# Substitutions in a minibinder against a bacterial phasin domain-containing protein

The target was a phasin domain-containing protein from bacteria.

Target sequence: MNASVMGNLEDFQSMGKDNVDAMVQSSKILTKGMEDLTRAFFDLAQNSVEQSVAVSQAMLKAKTLKEVTDMQNDLVKKSFDQFVAEGTKLSELSVKVANDAAEPLTSRMNEVASRFSASA

Starting minibinder sequence: DEEHRENKKKIVESREKARKYLKAQLDEHEKQLDEAEAAADDDDDDDDDDDDVVVVVVNFLKLLKIAAKLLIFLVDYFFDIKSTVNDFLGLLA

Predicted complex (target, then binder):
């Protein structure tokens, strides 16, 4: 084998290794991000259900329609404020995870494009 | 490899812990709904305000039960996605 063939083979192997490394990095970032998202959503579900049980217990003790209506309005307001806050948090986290997971792939695509332009 | 098998065990354990907790909370909701319905059946008082209160409470508890079931479904959905991502990472190794 001559030096030209050996050089081309090493470039091809390095390029394939770099592509696999980028996929592995992206997958690790995605796995971590999905763990963070699952925990955030479970915390939201846990808090919402616990609040619901507490309010239900209080409503069983209410003696007037005004008491029940006040409790319902309070729960609705608190639930809406919580839903907006936690939904915003989940949305921001989802975008961050998608961007972070895409970065190794995007960097790899730019490197490949640069090499292709140079050899043209 | 061993790391991906260990991650899968952790996901399964976390999923079962979450299912047990949420099922216990759903059972508490059903108990409270049963108590509210029993109170409605026992009403022989002549105070009409009490009847309106019980109807409003029962209907609200039914809505909370539906919301809890939706949250449990969504928690399971996120665990399914997490397991799929972990399996894909195992294929890359």
């Amino acid at each position: 084998m001559n030096a030209s063939v050996m050089g081309n083979l090493e470039d091809f192997q390095s390029m394939g290794k770099d592509n696999v490394d980028a996929m592995v990095q992206s997958s690790k970032i995605l796995t971590k991000g999905m763990e963070d998202l699952t925990r955030a959503f479970f915390d939201l579900a846990q808090n919402s259900v616990e609040q619901s049980v507490a309010v239900s217990q209080a409503m069983l003790k209410a003696k007037t329609l005004k008491e029940v209506t006040d409790m319902q309005n309070d729960l609705v307001k608190k639930s809406f404020d919580q839903f907006v806050a936690e939904g915003t948090k989940l949305s921001e986290l989802s975008v961050k995870v998608a961007n972070d997971a895409a970065e190794p792939l995007t960097s790899r695509m730019n490197e490949v494009a640069s090499r292709f332009s140079a050899s043209a | 490899d061993e790391e991906h098998r260990e991650n899968k065990k952790k996901i399964v354990e976390s999923r079962e812990k979450a299912r047990k907790y949420l099922k216990a909370q759903l059972d508490e909701h059903e108990k409270q709904l049963d108590e509210a319905e029993a109170a409605a059946d026992d009403d022989d008082d002549d105070d009409d305000d009490d009847d309106d209160v019980v109807v409003v409470v029962v209907n609200f508890l039914k809505l909370l039960k539906i919301a809890a079931k939706l949250l449990i479904f969504l928690v399971d959905y996120f665990f399914d996605i997490k397991s799929t991502v972990n399996d894909f990472l195992g294929l890359l190794a």

All structures and binding effects described here, however plausible, were computed rather than measured.

## Mutant 1: F60I/L89K

Modeling suggested that, upon F60I/L89K, the binder lost affinity for the target. In its second helix, an aromatic ring gave way to a branched aliphatic group and a leucine to a positive charge. Neither the start nor the mutant could be placed reliably on the target, so contacts offered no explanation.

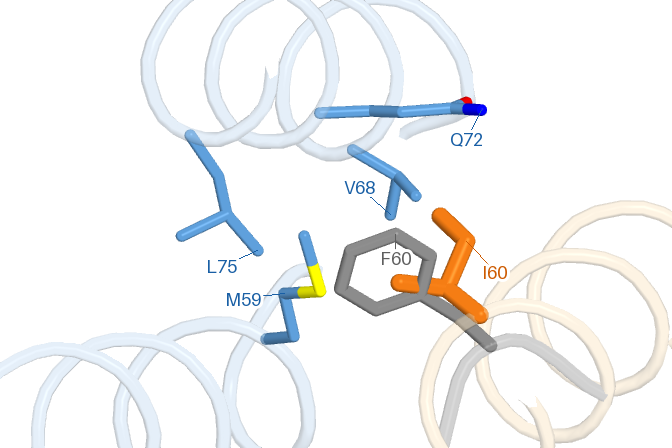
Binder substitution F60I with target Met59, Val68, Gln72 and Leu75, showing the old side chain in gray, the new in orange and target residues in blue. These views use one predicted model apiece and draw its polar contacts as dashes; a bond that most other predictions lack is treated as absent in the text.

## Mutant 2: Y21Q/L74I

Y21Q/L74I was predicted to weaken binding. It removed an aromatic ring from the binder's first helix and moved a side-chain branch closer to the backbone in the second. The binding mode remained uncertain, and the start stayed the running best.

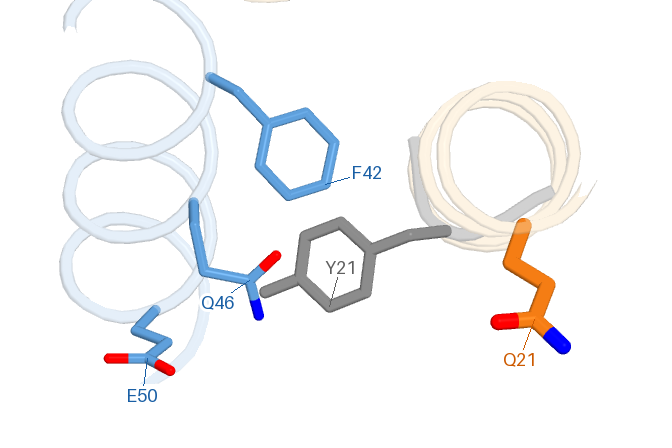
Binder substitution Y21Q with target Phe42, Gln46 and Glu50.

## Mutant 3: F60K/L92V

Once F60K/L92V was made, the modeled interaction was undermined. Both substitutions reduced the hydrophobic surface of the binder's second helix, but without a dependable pose the loss could not be traced to either.

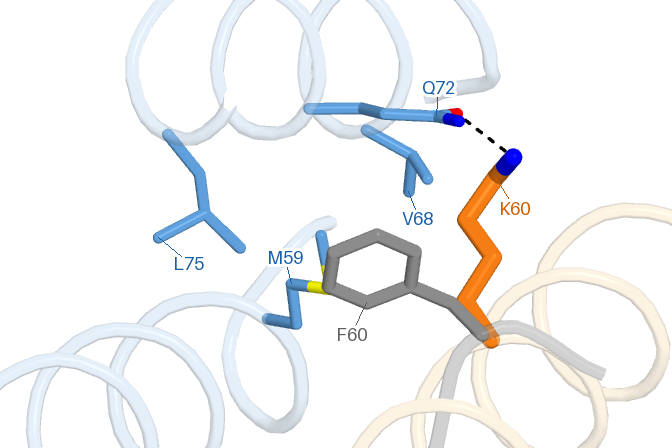
Binder substitution F60K with target Met59, Val68, Gln72 and Leu75.

## Mutant 4: L64M/L71I/K82G/L89Y

Modeling indicated that L64M/L71I/K82G/L89Y cost the binder affinity. All four substitutions lay in its second helix. Glycine tends to destabilize helices and may have contributed, though the complex was too uncertain to tell.

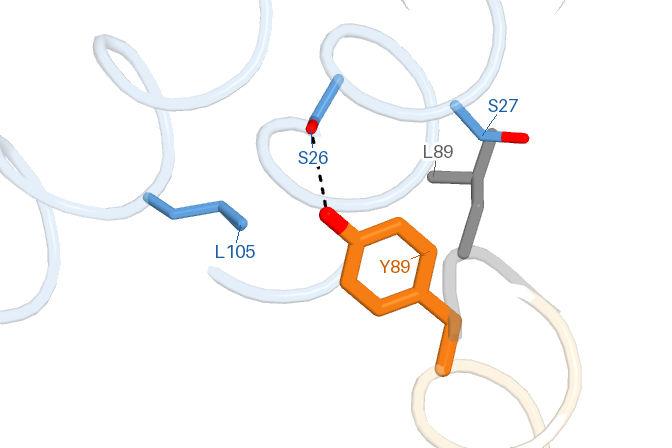
Binder substitution L89Y with target Ser26, Ser27 and Leu105, the old binder overlaid on the new pose.

## Mutant 5: E35F/L61K/F79M/L89I

E35F/L61K/F79M/L89I weakened computed binding. The binder's first helix traded a charge for a ring, while its second gained a charge and lost a ring. Again no trustworthy interface emerged.

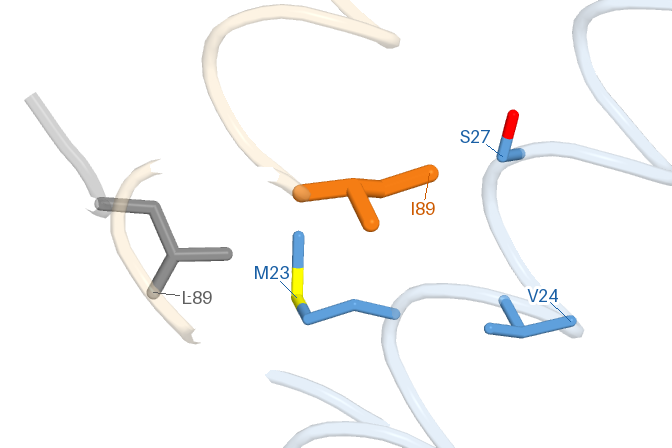
Binder substitution L89I with target Met23, Val24 and Ser27, the old binder overlaid on the new pose.

## Mutant 6: E28I/V56I/L71Y/L92E

With E28I/V56I/L71Y/L92E in place, the predicted interaction was weaker. The substitutions removed an acid from the binder's first helix, added one near its C-terminus and enlarged two second-helix side chains. How it sat on the target stayed unresolved.

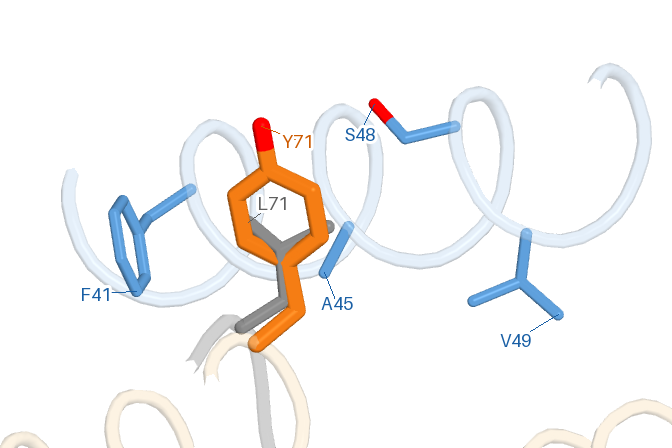
Binder substitution L71Y with target Phe41, Ala45, Ser48 and Val49.

## Mutant 7: A18M/H29Y/V56H/L61H

Modeling suggested that, upon A18M/H29Y/V56H/L61H, affinity fell. Two side chains in the binder's first helix grew, and two aliphatic residues in the second became polar histidines. There were no reliable contacts to interpret.

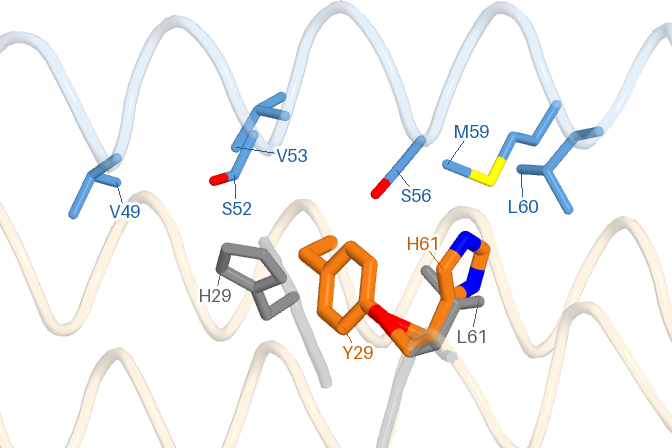
Binder substitutions H29Y and L61H with target Val49, Ser52, Val53, Ser56, Met59 and Leu60.

## Mutant 8: E28P/V56L

E28P/V56L was expected to weaken binding. Proline lacks the backbone NH that a helix needs and may have distorted the binder's first helix, but it was not tested apart from the conservative V56L in the second. The pose was still undefined, and the start remained the running best.

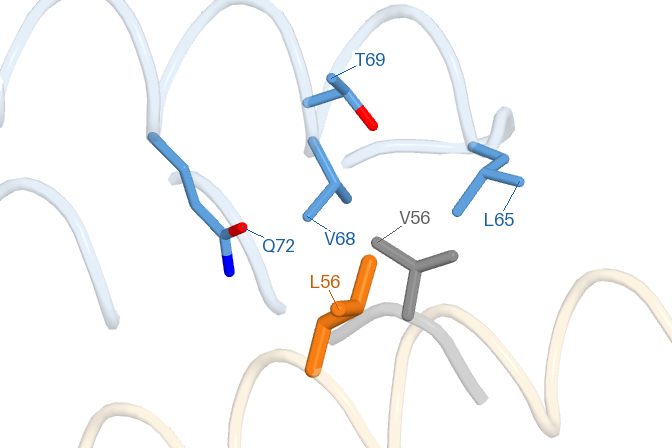
Binder substitution V56L with target Leu65, Val68, Thr69 and Gln72.

## Mutant 9: F60D/A67Y

Once F60D/A67Y was made, the modeled interaction was greatly strengthened, and this mutant became the running best. The binder now took up a well-defined position. In its second helix, Asp60 lay against target Met59 and Gln72 and hydrogen-bonded to the latter, while Tyr67 rested on target Ser48.

A carboxylate can accept a hydrogen bond from a glutamine amide, which phenylalanine, isoleucine and lysine cannot do in the same way. That may have helped fix the binder's position, as may the broader surface of tyrosine compared with alanine. The two effects were not separated.

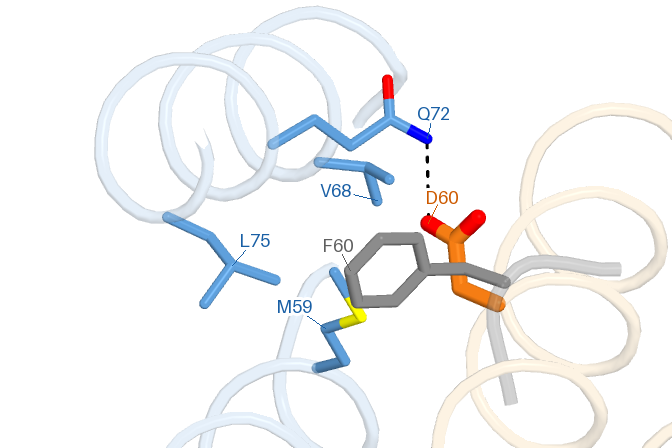
Binder substitution F60D with target Met59, Val68, Gln72 and Leu75.

## Mutant 10: Q25K/Q32L

Modeling suggested that, upon Q25K/Q32L, the binder gained affinity, and both first-helix substitutions were carried forward. Lys25 touched target Val49 as glutamine had, presumably through its aliphatic stem. Binder Gln32 had hydrogen-bonded to the backbone of target Val53 and contacted target Ser56 and Leu60. Leucine gave up that bond, kept the other contacts and added target Gln57. Nonpolar packing may have outweighed the lost bond, although the lysine could also have contributed.

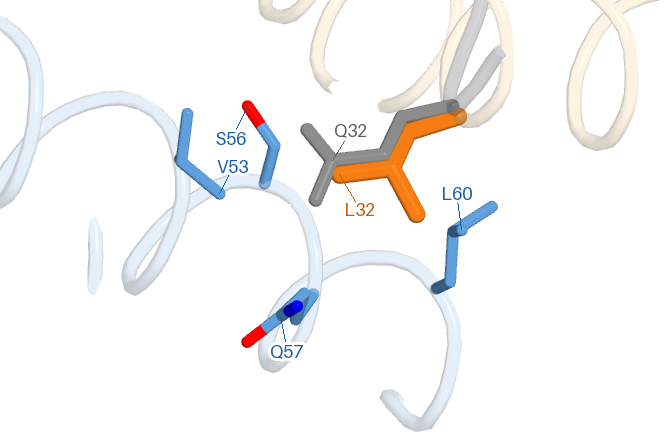
Binder substitution Q32L with target Val53, Ser56, Gln57 and Leu60.

## Mutant 11: L63Y/L89A

L63Y/L89A left predicted binding essentially unchanged and was not kept. Binder position 63 made no lasting target contact as either residue. Near the end of the second helix, Leu89 had leaned on target Ser27 and Lys28, whereas alanine only grazed target Ser27 and Thr31. The leucine's packing therefore seemed to contribute little.

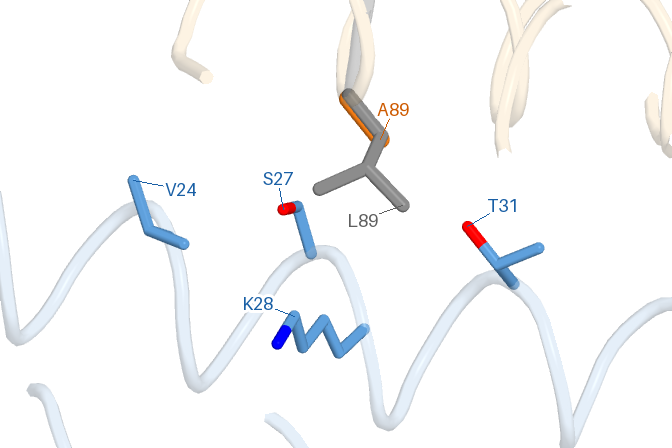
Binder substitution L89A with target Val24, Ser27, Lys28 and Thr31.

## Mutant 12: K10R/L61I/L64N/K82A

Once K10R/L61I/L64N/K82A was made, the computed interaction was strengthened, giving a new running best. In the binder's second helix, Leu64 had merely brushed target Ser52, Val55, Ser56 and Leu75. Asn64 hydrogen-bonded to target Ser56 and Gln72, a natural fit for an amide that both donates and accepts. Binder Ile61 kept the contact with target Ser56 but dropped those with target Met59 and Leu60.

In the first helix, Arg10 formed a salt bridge with target Glu35, where Lys10 had had no steady partner. Binder Lys82 had touched that same glutamate, and Ala82 met target Met34 instead.

Elsewhere, binder Glu3 gained a salt bridge to target Lys28, and binder Asn7 reached target Thr31. Binder Asp60 lost its hydrogen bond to target Gln72, and binder Leu32 and Asp52 parted from target Leu60 and Leu65, respectively. The new polar pairings plausibly outweighed these losses, but no substitution was isolated.

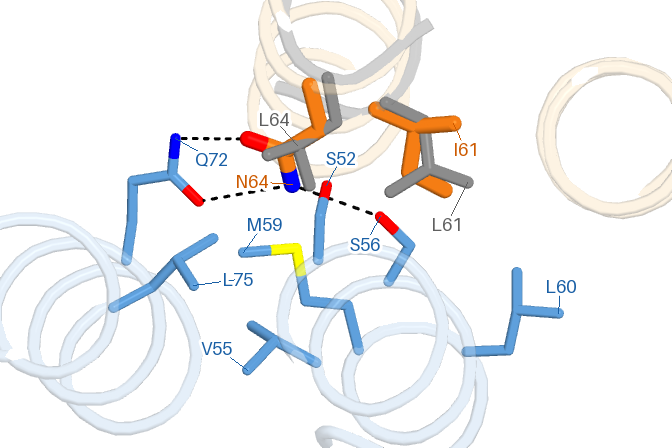
Binder substitutions L64N and L61I with target Ser52, Val55, Ser56, Met59, Leu60, Gln72 and Leu75.

## Mutant 13: V57T/F78S

Modeling suggested that, upon V57T/F78S, the binder lost much of its affinity, so the running best stood. In the second helix, Phe78 had nestled against target Thr38 and Phe41, with a backbone hydrogen bond to Thr38. Serine lost the bond and scarcely reached either residue. Binder Val57 had contacted target Met59 and Val68, while the more polar threonine retained only Met59.

Binder Ile11, Ala82 and Val85 also lost contact with target Glu35, Met34 and Thr31, respectively. A few gains, including a hydrogen bond from binder His4 to target Ser27, did not compensate. Both substitutions removed nonpolar surface facing hydrophobic target residues, a likely cause of the drop.

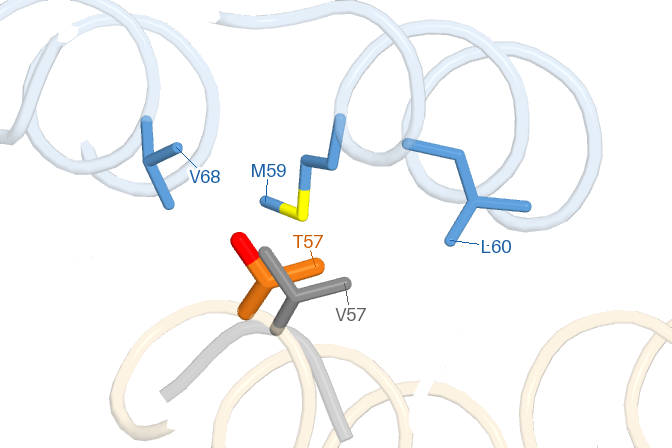
Binder substitution V57T with target Met59, Leu60 and Val68.

## Mutant 14: Y21W/F78S

Y21W/F78S was predicted to weaken binding sharply and was discarded. In the binder's first helix, Tyr21 had covered target Phe42, Gln46 and Glu50 and hydrogen-bonded to the glutamate. Tryptophan kept that packing and added target Val49, but lost the bond.

Binder Ser78 again made only glancing contact with target Thr38 and Phe41. Binder Ile81 and Ala82 left target Met34, while binder Val85 shifted onto it from target Thr31. Two large losses sharing F78S pointed to the phenylalanine as an anchor, although it was never changed alone.

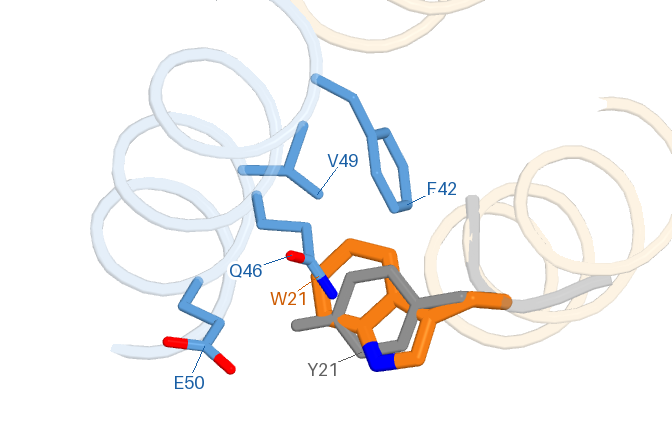
Binder substitution Y21W with target Phe42, Gln46, Val49 and Glu50.

## Mutant 15: R10K/D60H/A82F/L89Y

Once R10K/D60H/A82F/L89Y was made, the modeled interaction was preserved at about the level of the running best, which was retained. Binder Lys10 kept the salt bridge to target Glu35, suggesting that either basic residue could serve. Binder His60 still touched target Met59 and hydrogen-bonded to target Gln72. Binder Phe82 spread from target Met34 onto Thr31 and Glu35, and binder Tyr89 met target Ser27 and Lys28 as leucine had.

Binder Asn64 and Tyr67 gained hydrogen bonds to target Ser52 and Ser48, respectively, while binder Asn7, Ile11 and His29 lost packing contacts. These gains and losses may have cancelled.

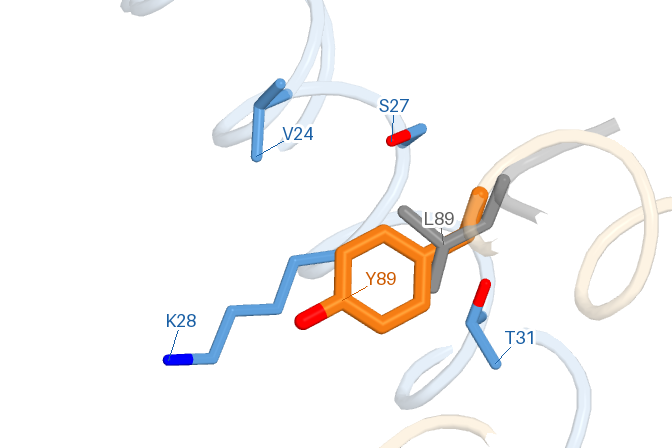
Binder substitution L89Y with target Val24, Ser27, Lys28 and Thr31.

## Mutant 16: H4F/F79Y

Modeling suggested that, upon H4F/F79Y, the binder lost affinity, and neither substitution was adopted. At the start of the first helix, His4 had lacked a stable partner, whereas phenylalanine lay against target Ser27 and Lys28. Binder Tyr79 touched target Thr38 just as Phe79 had.

Binder Leu89 exchanged target Lys28 for Leu30, and binder Ile81 and Val85 lost target Met34 and Thr31, respectively, though small contacts appeared farther along the interface. The new ring may have displaced the end of the second helix, but the added hydroxyl could not be excluded as a cause.

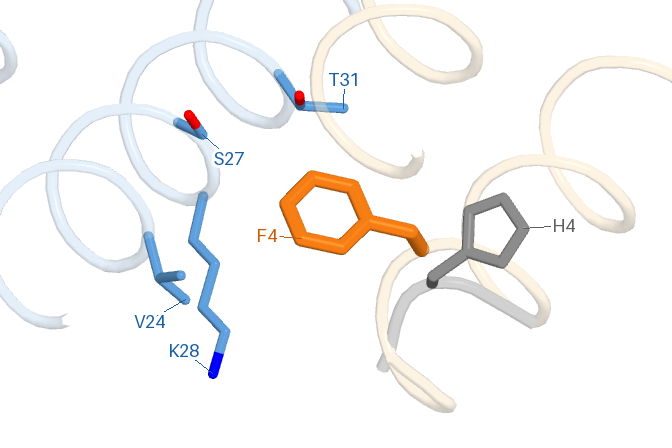
Binder substitution H4F with target Val24, Ser27, Lys28 and Thr31.

## The overall best design

Mutant 12 was the overall best, with a confidently modeled interface and far stronger predicted binding than the start. It carried K10R/Q25K/Q32L/F60D/L61I/L64N/A67Y/K82A.

Final sequence: DEEHRENKKRIVESREKARKYLKAKLDEHEKLLDEAEAAADDDDDDDDDDDDVVVVVVNDIKLNKIYAKLLIFLVDYFFDIASTVNDFLGLLA

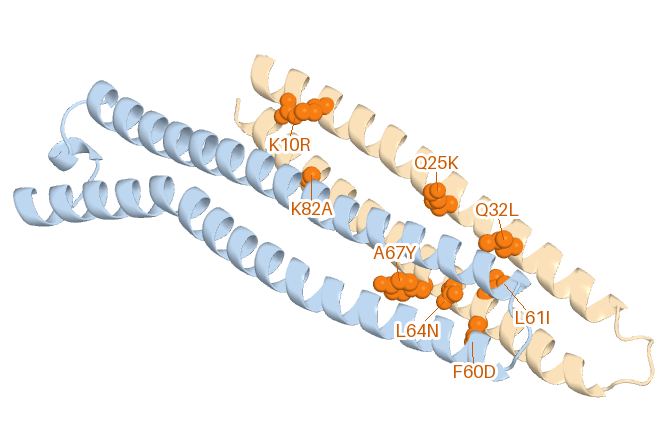
The whole final complex, with the target in pale blue, the binder in pale orange and side chains that differ from the start as orange spheres.

## What the predictions favored

The predictions favored two binder helices laid along a largely helical stretch of the target, from Met23 to Gln72. At the center, target Thr38, Phe41 and Phe42 were covered by hydrophobic binder side chains: Phe78, the best-supported anchor, together with Ala18, Tyr21, Leu22, Leu74, Val75 and Phe79. Binder Tyr21 also bonded to target Glu50. Toward one end, binder Val57 met target Met59 and Val68, and binder Leu32 lay on target Ser56 and Gln57. Toward the other, binder Ile81 and Val85 covered target Met34, Leu30 and Thr31.

Around target Ser56 and Gln72, the better models had compact polar side chains: asparagine at binder position 64 and aspartate or histidine at 60. Target Glu35 paired with arginine or lysine at binder position 10, and target Lys28 with binder Glu3. Once the pose was established, binder positions 63, 82 and 89 appeared tolerant of different sizes.

The change most clearly to avoid was shrinking binder Phe78 to a small polar residue. V57T, Y21W, H4F and F79Y appeared only in mutants with weaker predicted binding, and extra aromatic contact brought no evident benefit by itself. Because every mutant combined substitutions, each of these preferences remained an inference.